Redesigning a minibinder against a DUF1877 family protein

The target was a DUF1877 family protein from Polaromonas: MSMGARYIALHKDRLNALLSDPQASLSAFVFDDANQALITSYSLEQAWDAFRCLLEDDLPELNGGEFLQDADLGEGCFLISAPQVSSLAEQLAGFSADDLRAMFDSEQFQAADFYWENVWKENFEEISEMFAGLVTFFEGAASRDEAMLFYVG

The starting binder was this: SEEEKRRKRKKTVIKNAKKAQKILEKKLGVKDGSILDKLKSLLNKGKYSEIVNELKPYRGFPVDYFLYLIYSSLSRLAPDNEVVKEELKKFKQ

Modelled complex:
């Protein structure tokens, strides 16, 4: 069974209301068709560990900070607060394509042992496209004052 | 600055391993905390194979991500440990 990762963005006040309501279910909210206009999502698919290794020196908070133990998304999910989303968006936007290539080609990354490495180490073009999508996703969420939920599952 | 990056990275690896162990114990619902204490002791002593052996029974529980994070961290602390390498390979299938 493969593990995929996803970011879900929604307004910080809405997320706080959901987390404060003992009757609310994050999973029920996120997957209800009626709520799709209130959220956006971005899938890293099976590349989550590749991005963790690529960016760990620069963006260690990318995989979220606070673990939401009782959340019913994946095996639990991580909260990235709206201020953290804004900070990460600025940092992500600061990476040029040349920066990403240098990190991808580094001895550290190419020697690293990570999830599905054989797929990603030979596929910079897809990593680069997914990175550009990630930047756009974080920038959009930041502009809307949104927080994020990150989960693997 | 490469030396400084190496030190920060190693501290981060250890911190991430301990964070994943704590989350794992919470998700497994172990009532007395003895698993976390045992895993922390083994980590501090560098007994990485024993950590793998302790955690093998939980493969397939809804904790695979956190098992992976622990094993990934151990692999970075001890790249030549064959027990850790073999367990990590199971996640790459």
């Amino acid at each position: 069974m493969s593990m995929g990762a996803r970011y879900i963005a929604l307004h910080k006040d809405r997320l706080n209301a959901l987390l404060s309501d003992p009757q609310a279910s994050l999973s029920a909210f996120v997957f209800d068709d009626a709520n799709q206009a209130l959220i956006t999502s971005y899938s890293l698919e099976q590349a989550w560990d590749a991005f963790r290794c690529l960016l760990e020196d620069d963006l260690p908070e990318l995989n979220g900070g606070e673990f939401l133990q009782d959340a019913d998304l994946g095996e639990g999910c991580f909260l990235i607060s709206a201020p953290q989303v804004s900070s990460l968006a600025e940092q992500l936007a600061g990476f040029s394509a040349d920066d990403l290539r240098a990190m991808f080609d580094s001895e550290q990354f190419q020697a690293a042992d990570f999830y599905w490495e054989n797929v990603w180490k030979e596929n910079f073009e897809e990593i680069s496209e997914m990175f550009a999508g990630l930047v756009t996703f974080f920038e959009g969420a930041a502009s809307r004052d949104e927080a994020m939920l990150f989960y693997v599952g | 600055s490469e030396e400084e990056k190496r030190r920060k990275r190693k501290k981060t690896v250890i911190k991430n391993a301990k964070k994943a162990q704590k989350i794992l114990e919470k998700k497994l619902g172990v009532k007395d905390g003895s698993i976390l204490d045992k895993l922390k002791s083994l980590l501090n002593k560098g007994k990485y194979s024993e950590i793998v052996n302790e955690l093998k029974p939980y493969r397939g529980f809804p904790v695979d991500y956190f098992l992976y994070l622990i094993y990934s961290s151990l692999s970075r602390l001890a790249p030549d440990n064959e027990v850790v390498k073999e367990e990590l390979k199971k996640f790459k299938q």

Every structure and every effect on binding described here was predicted by computation, not measured.

1. Ile23Trp, in the binder's first helix, was a large loss for predicted binding. The isoleucine had rested against the target's Phe67 and Phe78, a natural setting for a hydrophobic side chain. With tryptophan, the binder could not be placed reliably on the target, so there were no new contacts to explain the loss. The starting design remained the baseline.

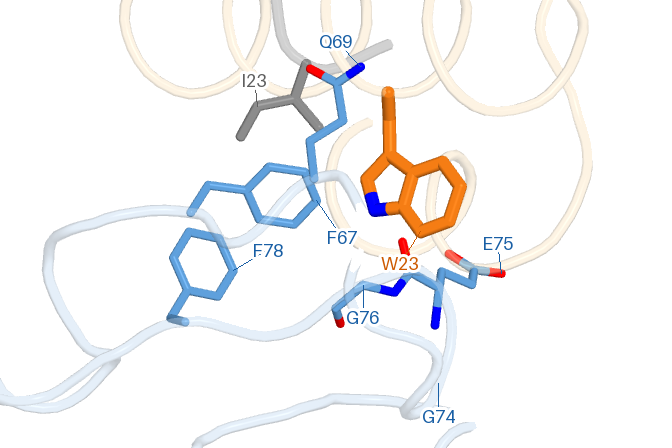
Ile23Trp overlaid on the earlier pose, with the old side chain gray, the new one orange, and target residues including Phe67 and Phe78 blue. Only one of the repeated predictions is pictured each time, with dashes for its possible hydrogen bonds; only those that persist from model to model count as bonds in the text.

2. Predicted affinity for the Pro62Asn, Tyr68Phe and Leu69Trp variant went down. In the binder's fourth helix, Phe68 still lay against the target's Trp48, Asp49 and Tyr115, but lacked the tyrosine's hydrogen bonds to Asp49 and the Tyr115 backbone. Trp69 leaned on target Arg52, which lost its hydrogen bond to binder Ser72, while loop position 62 stayed peripheral. The missing hydroxyl was a plausible cause, though not an isolated one, and the baseline stood.

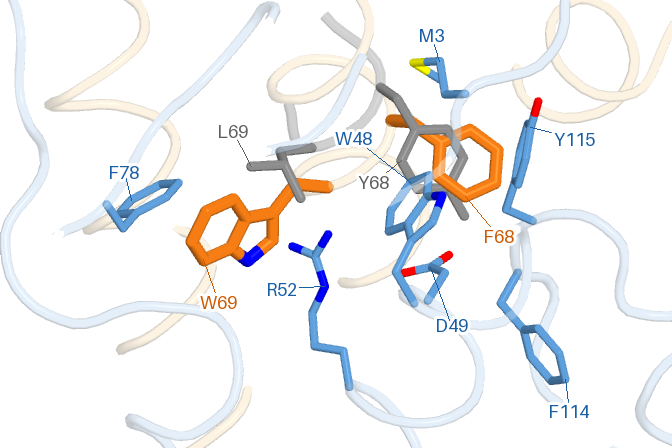
Tyr68Phe and Leu69Trp, with target Trp48, Asp49, Arg52 and Tyr115.

3. With Leu69Phe and Phe91Tyr, the target was expected to be held far more weakly. Leu69 had only grazed target Arg52, and Phe91, in the fifth helix, had brushed target Met3 and Tyr115. No trustworthy complex emerged, and such light contacts did not explain so large a drop. Neither replacement was kept.

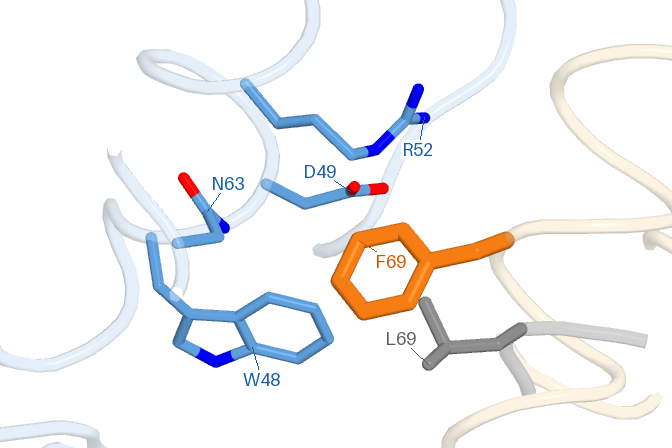
Leu69Phe, with target Trp48, Asp49, Arg52 and Asn63.

4. For Lys8Glu, Ile23Lys and Val63His, the computation gave much weaker binding. Lys8, in the first helix, had hardly reached target Asp57, while the loop backbone at Val63 had hydrogen-bonded to target Glu75. The variant's placement was uncertain, but bringing a charged Lys23 to the target's Phe67 and Phe78 may have been costly, as burying a charge usually is. All three were discarded.

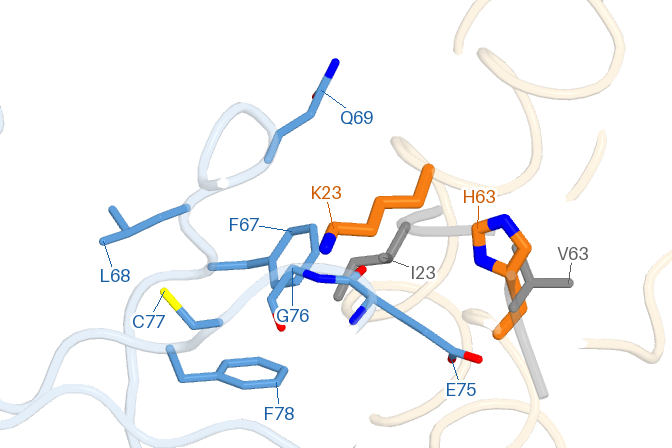
Ile23Lys and Val63His overlaid on the earlier pose, with target Phe67, Glu75 and Phe78.

5. Given Lys26Ile, Pro62Ala and Phe91Gly, the binder was predicted to bind worse. Ile26, in the first helix, met target Gln69 as the lysine had, while Ala62 and Gly91 gave up their predecessors' faint contacts. Binder Leu69 and Leu88 gained packing, but Ile23 left target Phe78 and Lys27 lost its hydrogen bond to the target's Glu75 backbone. Glycine may also have loosened the fifth helix. The baseline was unchanged.

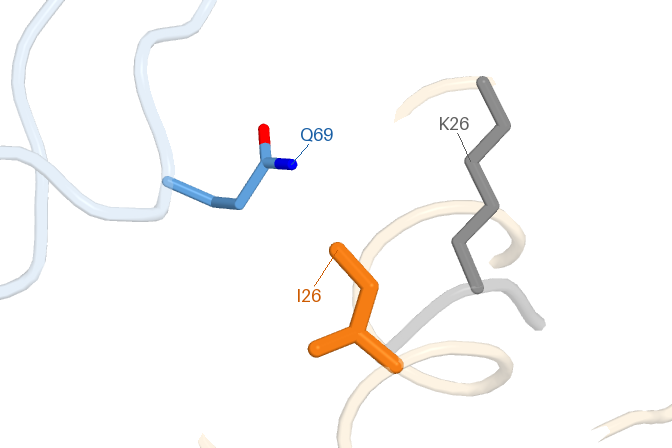
Lys26Ile and target Gln69, with the old binder overlaid on the new pose.

6. For the Lys8Arg and Phe91Asp variant, expected binding was far weaker than the baseline's. Both original residues had sat at the fringe of the interface, and the variant found no convincing position on the target. Aspartate, charged and a poor helix former, may have been a bad substitute for an aromatic ring, but the contacts did not settle the matter. The pair was dropped.

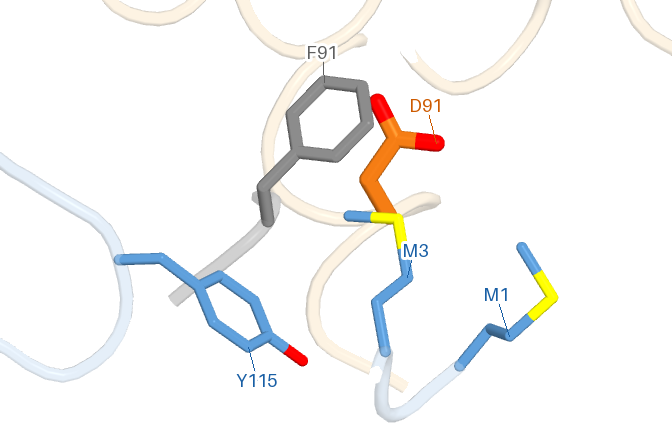
Phe91Asp, with target Met1, Met3 and Tyr115.

7. Leu88Phe was a gain for predicted binding. In the fifth helix, leucine had scarcely reached target Asp113, whereas the larger ring settled against it. Binder Lys92 also gained a backbone-to-backbone hydrogen bond with target Trp116, suggesting that this end of the binder was better seated. This lone replacement earned the credit and entered the baseline.

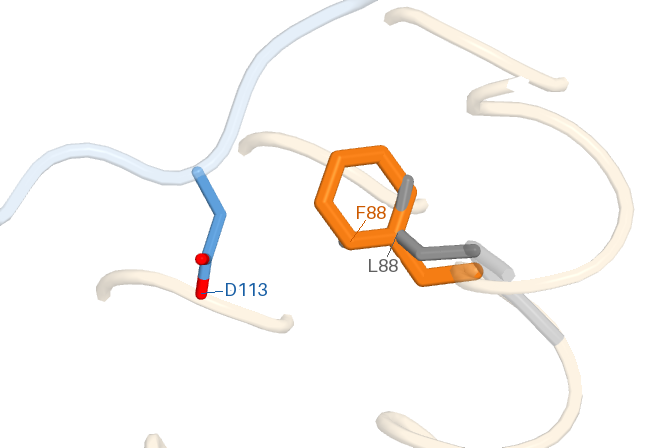
Leu88Phe, with target Asp113.

8. Predicted affinity for the Lys26Glu, Lys27Arg and Asp64Asn variant went up. Arg27 kept the lysine's contacts with target Glu75, adding packing against Phe67 and a hydrogen bond to the Gln69 backbone. Glu26 still lay on target Gln69, and the Asn64 backbone, in the fourth helix, still bonded to Glu75. Arginine's broad hydrogen-bonding head may have helped, as may removing the binder's Asp64 charge near an acidic partner. All three were carried forward.

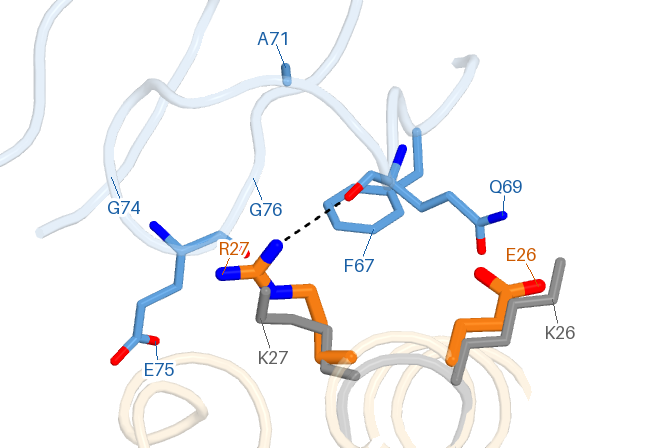
Lys27Arg and Lys26Glu, with target Phe67, Gln69, Ala71 and Glu75.

9. With Lys90Ile, the target was expected to be held about equally tightly. Neither side chain at this fifth-helix position made lasting contact with the target, which probably explained the indifference. Binder Lys92 picked up packing against target Asp113 without evident benefit, and the baseline kept Lys90.

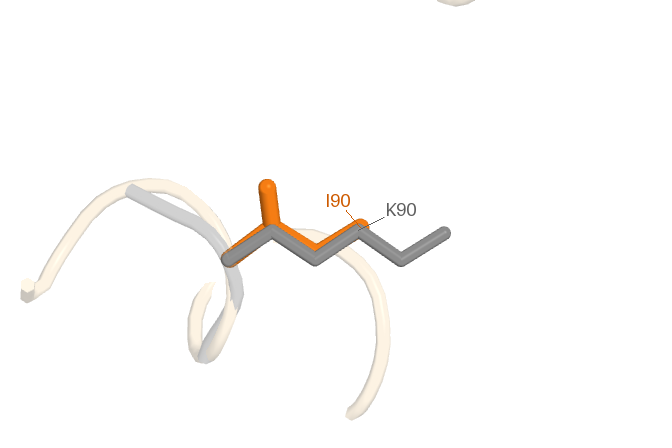
Lys90Ile, with no target residue near enough to draw.

10. For Arg9His, Phe88Asn and Lys92Arg, computed binding was much weaker. Arg9, in the first helix, had formed salt bridges with target Glu56 and Asp57 and a hydrogen bond with Gln108. Phe88 had covered target Asp113, and Lys92 had paired with Asp113 and Glu117. No dependable pose remained. A shorter, mostly neutral histidine and the loss of the ring at 88 were both reasonable suspects, and the set was rejected.

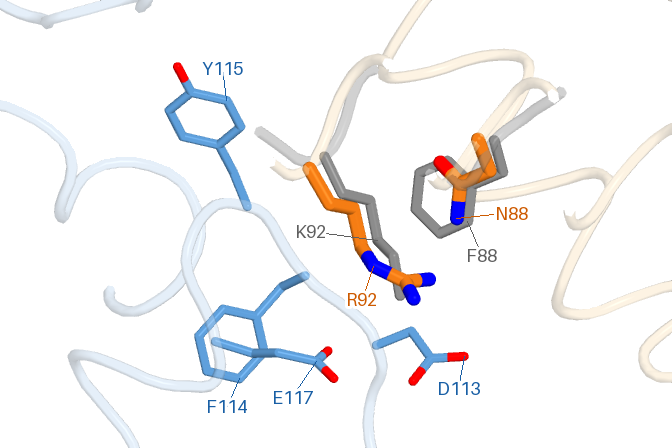
Lys92Arg and Phe88Asn, with target Asp113, Phe114, Tyr115 and Glu117.

11. Given Ile23Val and Arg76Gln, the binder was predicted to bind less well. The smaller valine reached target Phe67 but no longer Phe78. In the fourth helix, Gln76 removed a positive charge close to target Arg52, but also surrendered the salt bridge to target Glu56. Either thinner packing or the missing ion pair could have been responsible, and the baseline stayed.

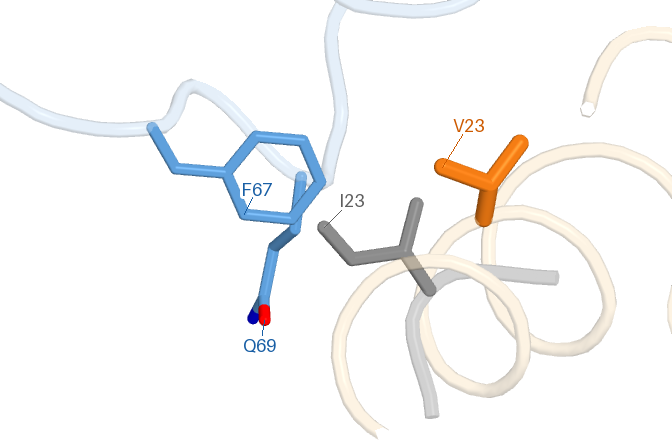
Ile23Val and target Phe67 and Gln69, with the old binder overlaid on the new pose.

12. For the Ile23Trp and Lys92Arg variant, expected binding was stronger than the baseline's. Trp23 spanned target Phe67 and Phe78 as isoleucine had, but with a broader surface. Arg92 kept the links to target Trp116 and Glu117, and traded the Asp113 salt bridge for packing against Asp113 and Phe114. Both were adopted. Since Ile23Trp alone had fared badly in round 1, its effect apparently depended on the surrounding sequence, perhaps the binder's new residues at 26 and 27.

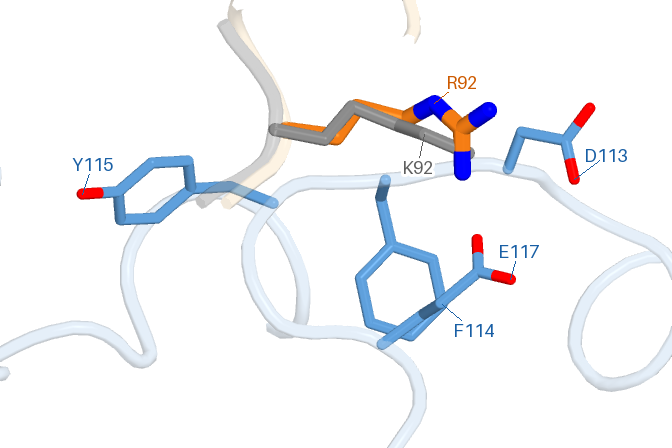
Lys92Arg, with target Asp113, Phe114, Tyr115 and Glu117.

13. Ser72Glu was a large loss for modelled binding. This fourth-helix serine had hydrogen-bonded to target Arg52. Glutamate might have seemed a good partner for arginine, yet the binder no longer docked convincingly. The longer side chain may have lacked room, or been repelled by acidic target residues such as Asp113. Serine was retained.

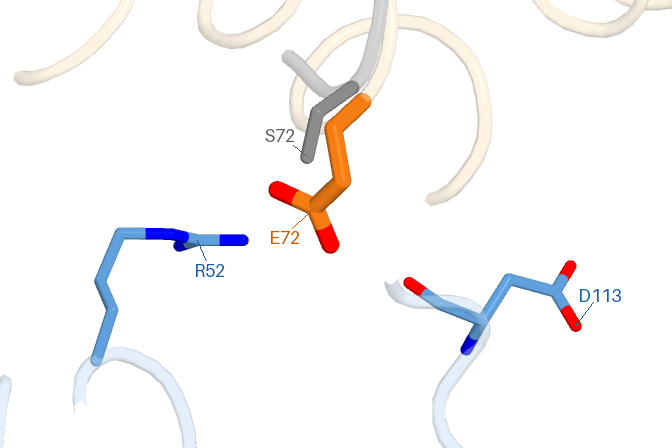
Ser72Glu, with target Arg52 and Asp113.

14. Predicted affinity for the Ser34Ala and Phe91Trp variant fell steeply. Position 34, in the second helix, had no stable target contact before or after, and Trp91 only skimmed target Tyr115. The notable change lay elsewhere: binder Trp23 left the target's Phe67 and Phe78 for Glu75. Losing that aromatic packing probably mattered, though the local contacts did not show why it happened. The pair was set aside.

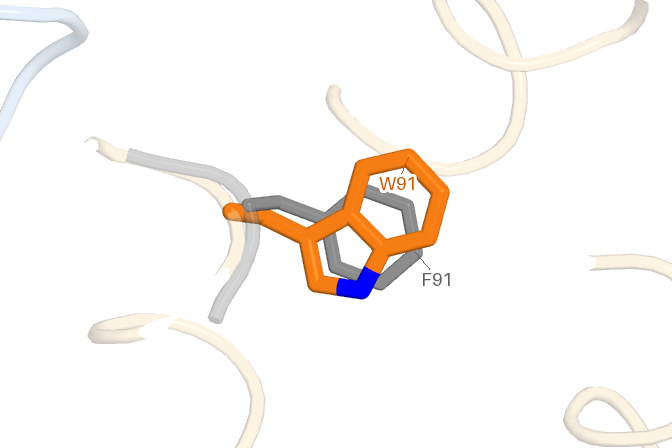
Phe91Trp, with no target residue near enough to draw.

15. With Tyr65Ile, Tyr68Leu and Leu69Met, the target was expected to be held far more loosely. Along the fourth helix, Tyr65 had nestled against target Trp48, Phe78 and Val152, Tyr68 had bonded to Asp49 and the Tyr115 backbone, and Leu69 had lain against Arg52. The variant had no reliable placement. Smaller aliphatic side chains presumably could not replace the tyrosines' rings and hydrogen bonding, and nothing was carried forward.

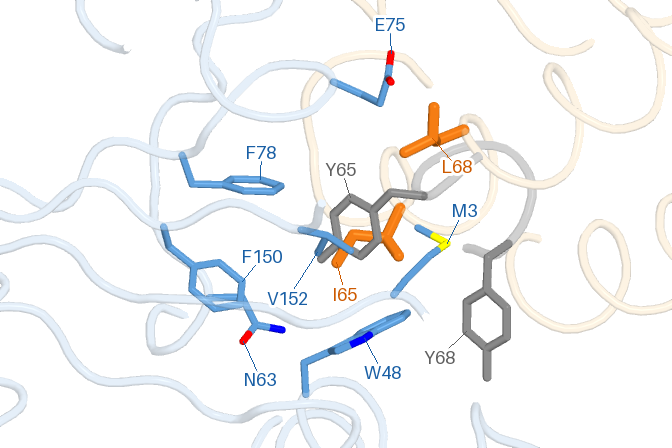
Tyr65Ile and Tyr68Leu, with target Trp48, Glu75, Phe78 and Val152.

16. For Glu26Val, Arg27Leu and Tyr68Met, the computation gave far weaker binding. Glu26 had rested on target Phe67 and Gln69, and Arg27 had hydrogen-bonded to the target backbone at Gln69, Ala71 and Glu75. No credible complex was obtained, plausibly because leucine and methionine could not supply the side-chain hydrogen bonds of binder Arg27 and Tyr68. The baseline held.

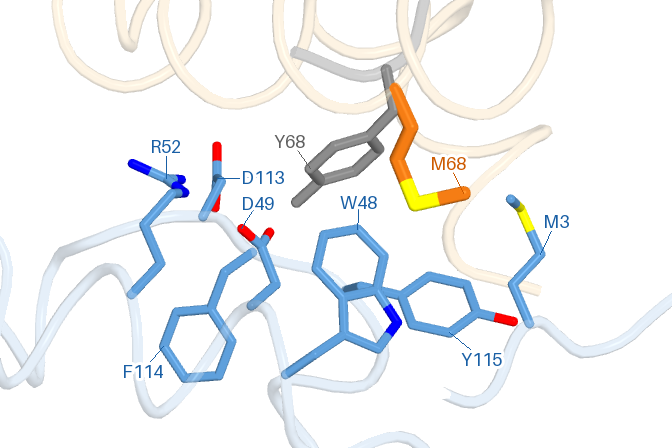
Tyr68Met, with target Trp48, Asp49, Arg52 and Tyr115.

17. Given Glu2Lys, Phe61Leu and Phe91Trp, the binder was predicted to bind better. Position 2, in the first helix, stayed out of steady contact, loop position 61 still grazed target Glu75, and Trp91 merely brushed target Tyr115. These contacts did not explain the gain. Phe91Trp had also been part of the steep fall in round 14, so its companions seemed to matter. All three replacements were kept.

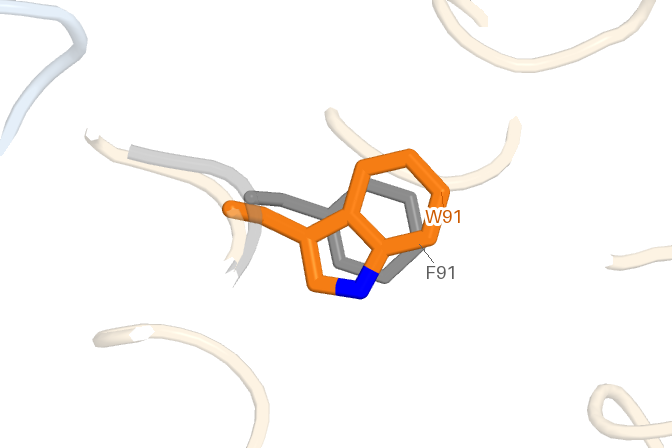
Phe91Trp, with no target residue within drawing distance.

The design from round 17 was the best overall, with predicted binding far better than at the start. It carried Glu2Lys, Ile23Trp, Lys26Glu, Lys27Arg, Phe61Leu, Asp64Asn, Leu88Phe, Phe91Trp and Lys92Arg, and its interface was modelled with confidence.

Its sequence was this: SKEEKRRKRKKTVIKNAKKAQKWLEERLGVKDGSILDKLKSLLNKGKYSEIVNELKPYRGLPVNYFLYLIYSSLSRLAPDNEVVKEEFKKWRQ

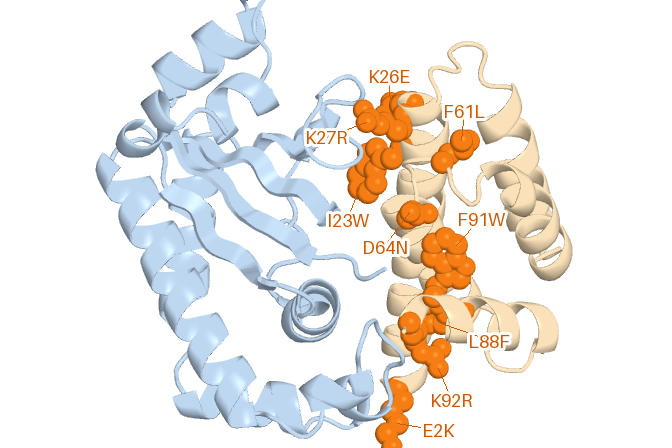
The final complex, with the target pale blue, the binder pale orange, and side chains that differ from the start as orange spheres.

So what did this target want from a binder? The predictions favored an aromatic center: binder Trp23 and Phe66 against target Phe67 and Phe78, and binder Tyr65 and Tyr68 against target Trp48, with Tyr68 also hydrogen-bonding to Asp49 and Tyr115. Around that center, they favored binder Arg27 reaching the backbone of the target's Gln69 to Glu75 loop, and the binder's backbone at 63 to 65 bonding to Glu75. Binder Arg9, Arg76 and Arg92 paired with target Asp57, Glu56 and Glu117, respectively. The cleanest evidence, from single replacements, supported a phenylalanine at binder position 88 and a small, polar serine at 72.

The predictions disfavored glutamate at 72, along with variants that shrank or charged position 23, replaced the tyrosines at 65 or 68, or removed the arginines at 9, 27 or 76, although those replacements always came with others. Tryptophan at 23 or 91 appeared in both gains and large losses, so it was favored only in the right sequence context.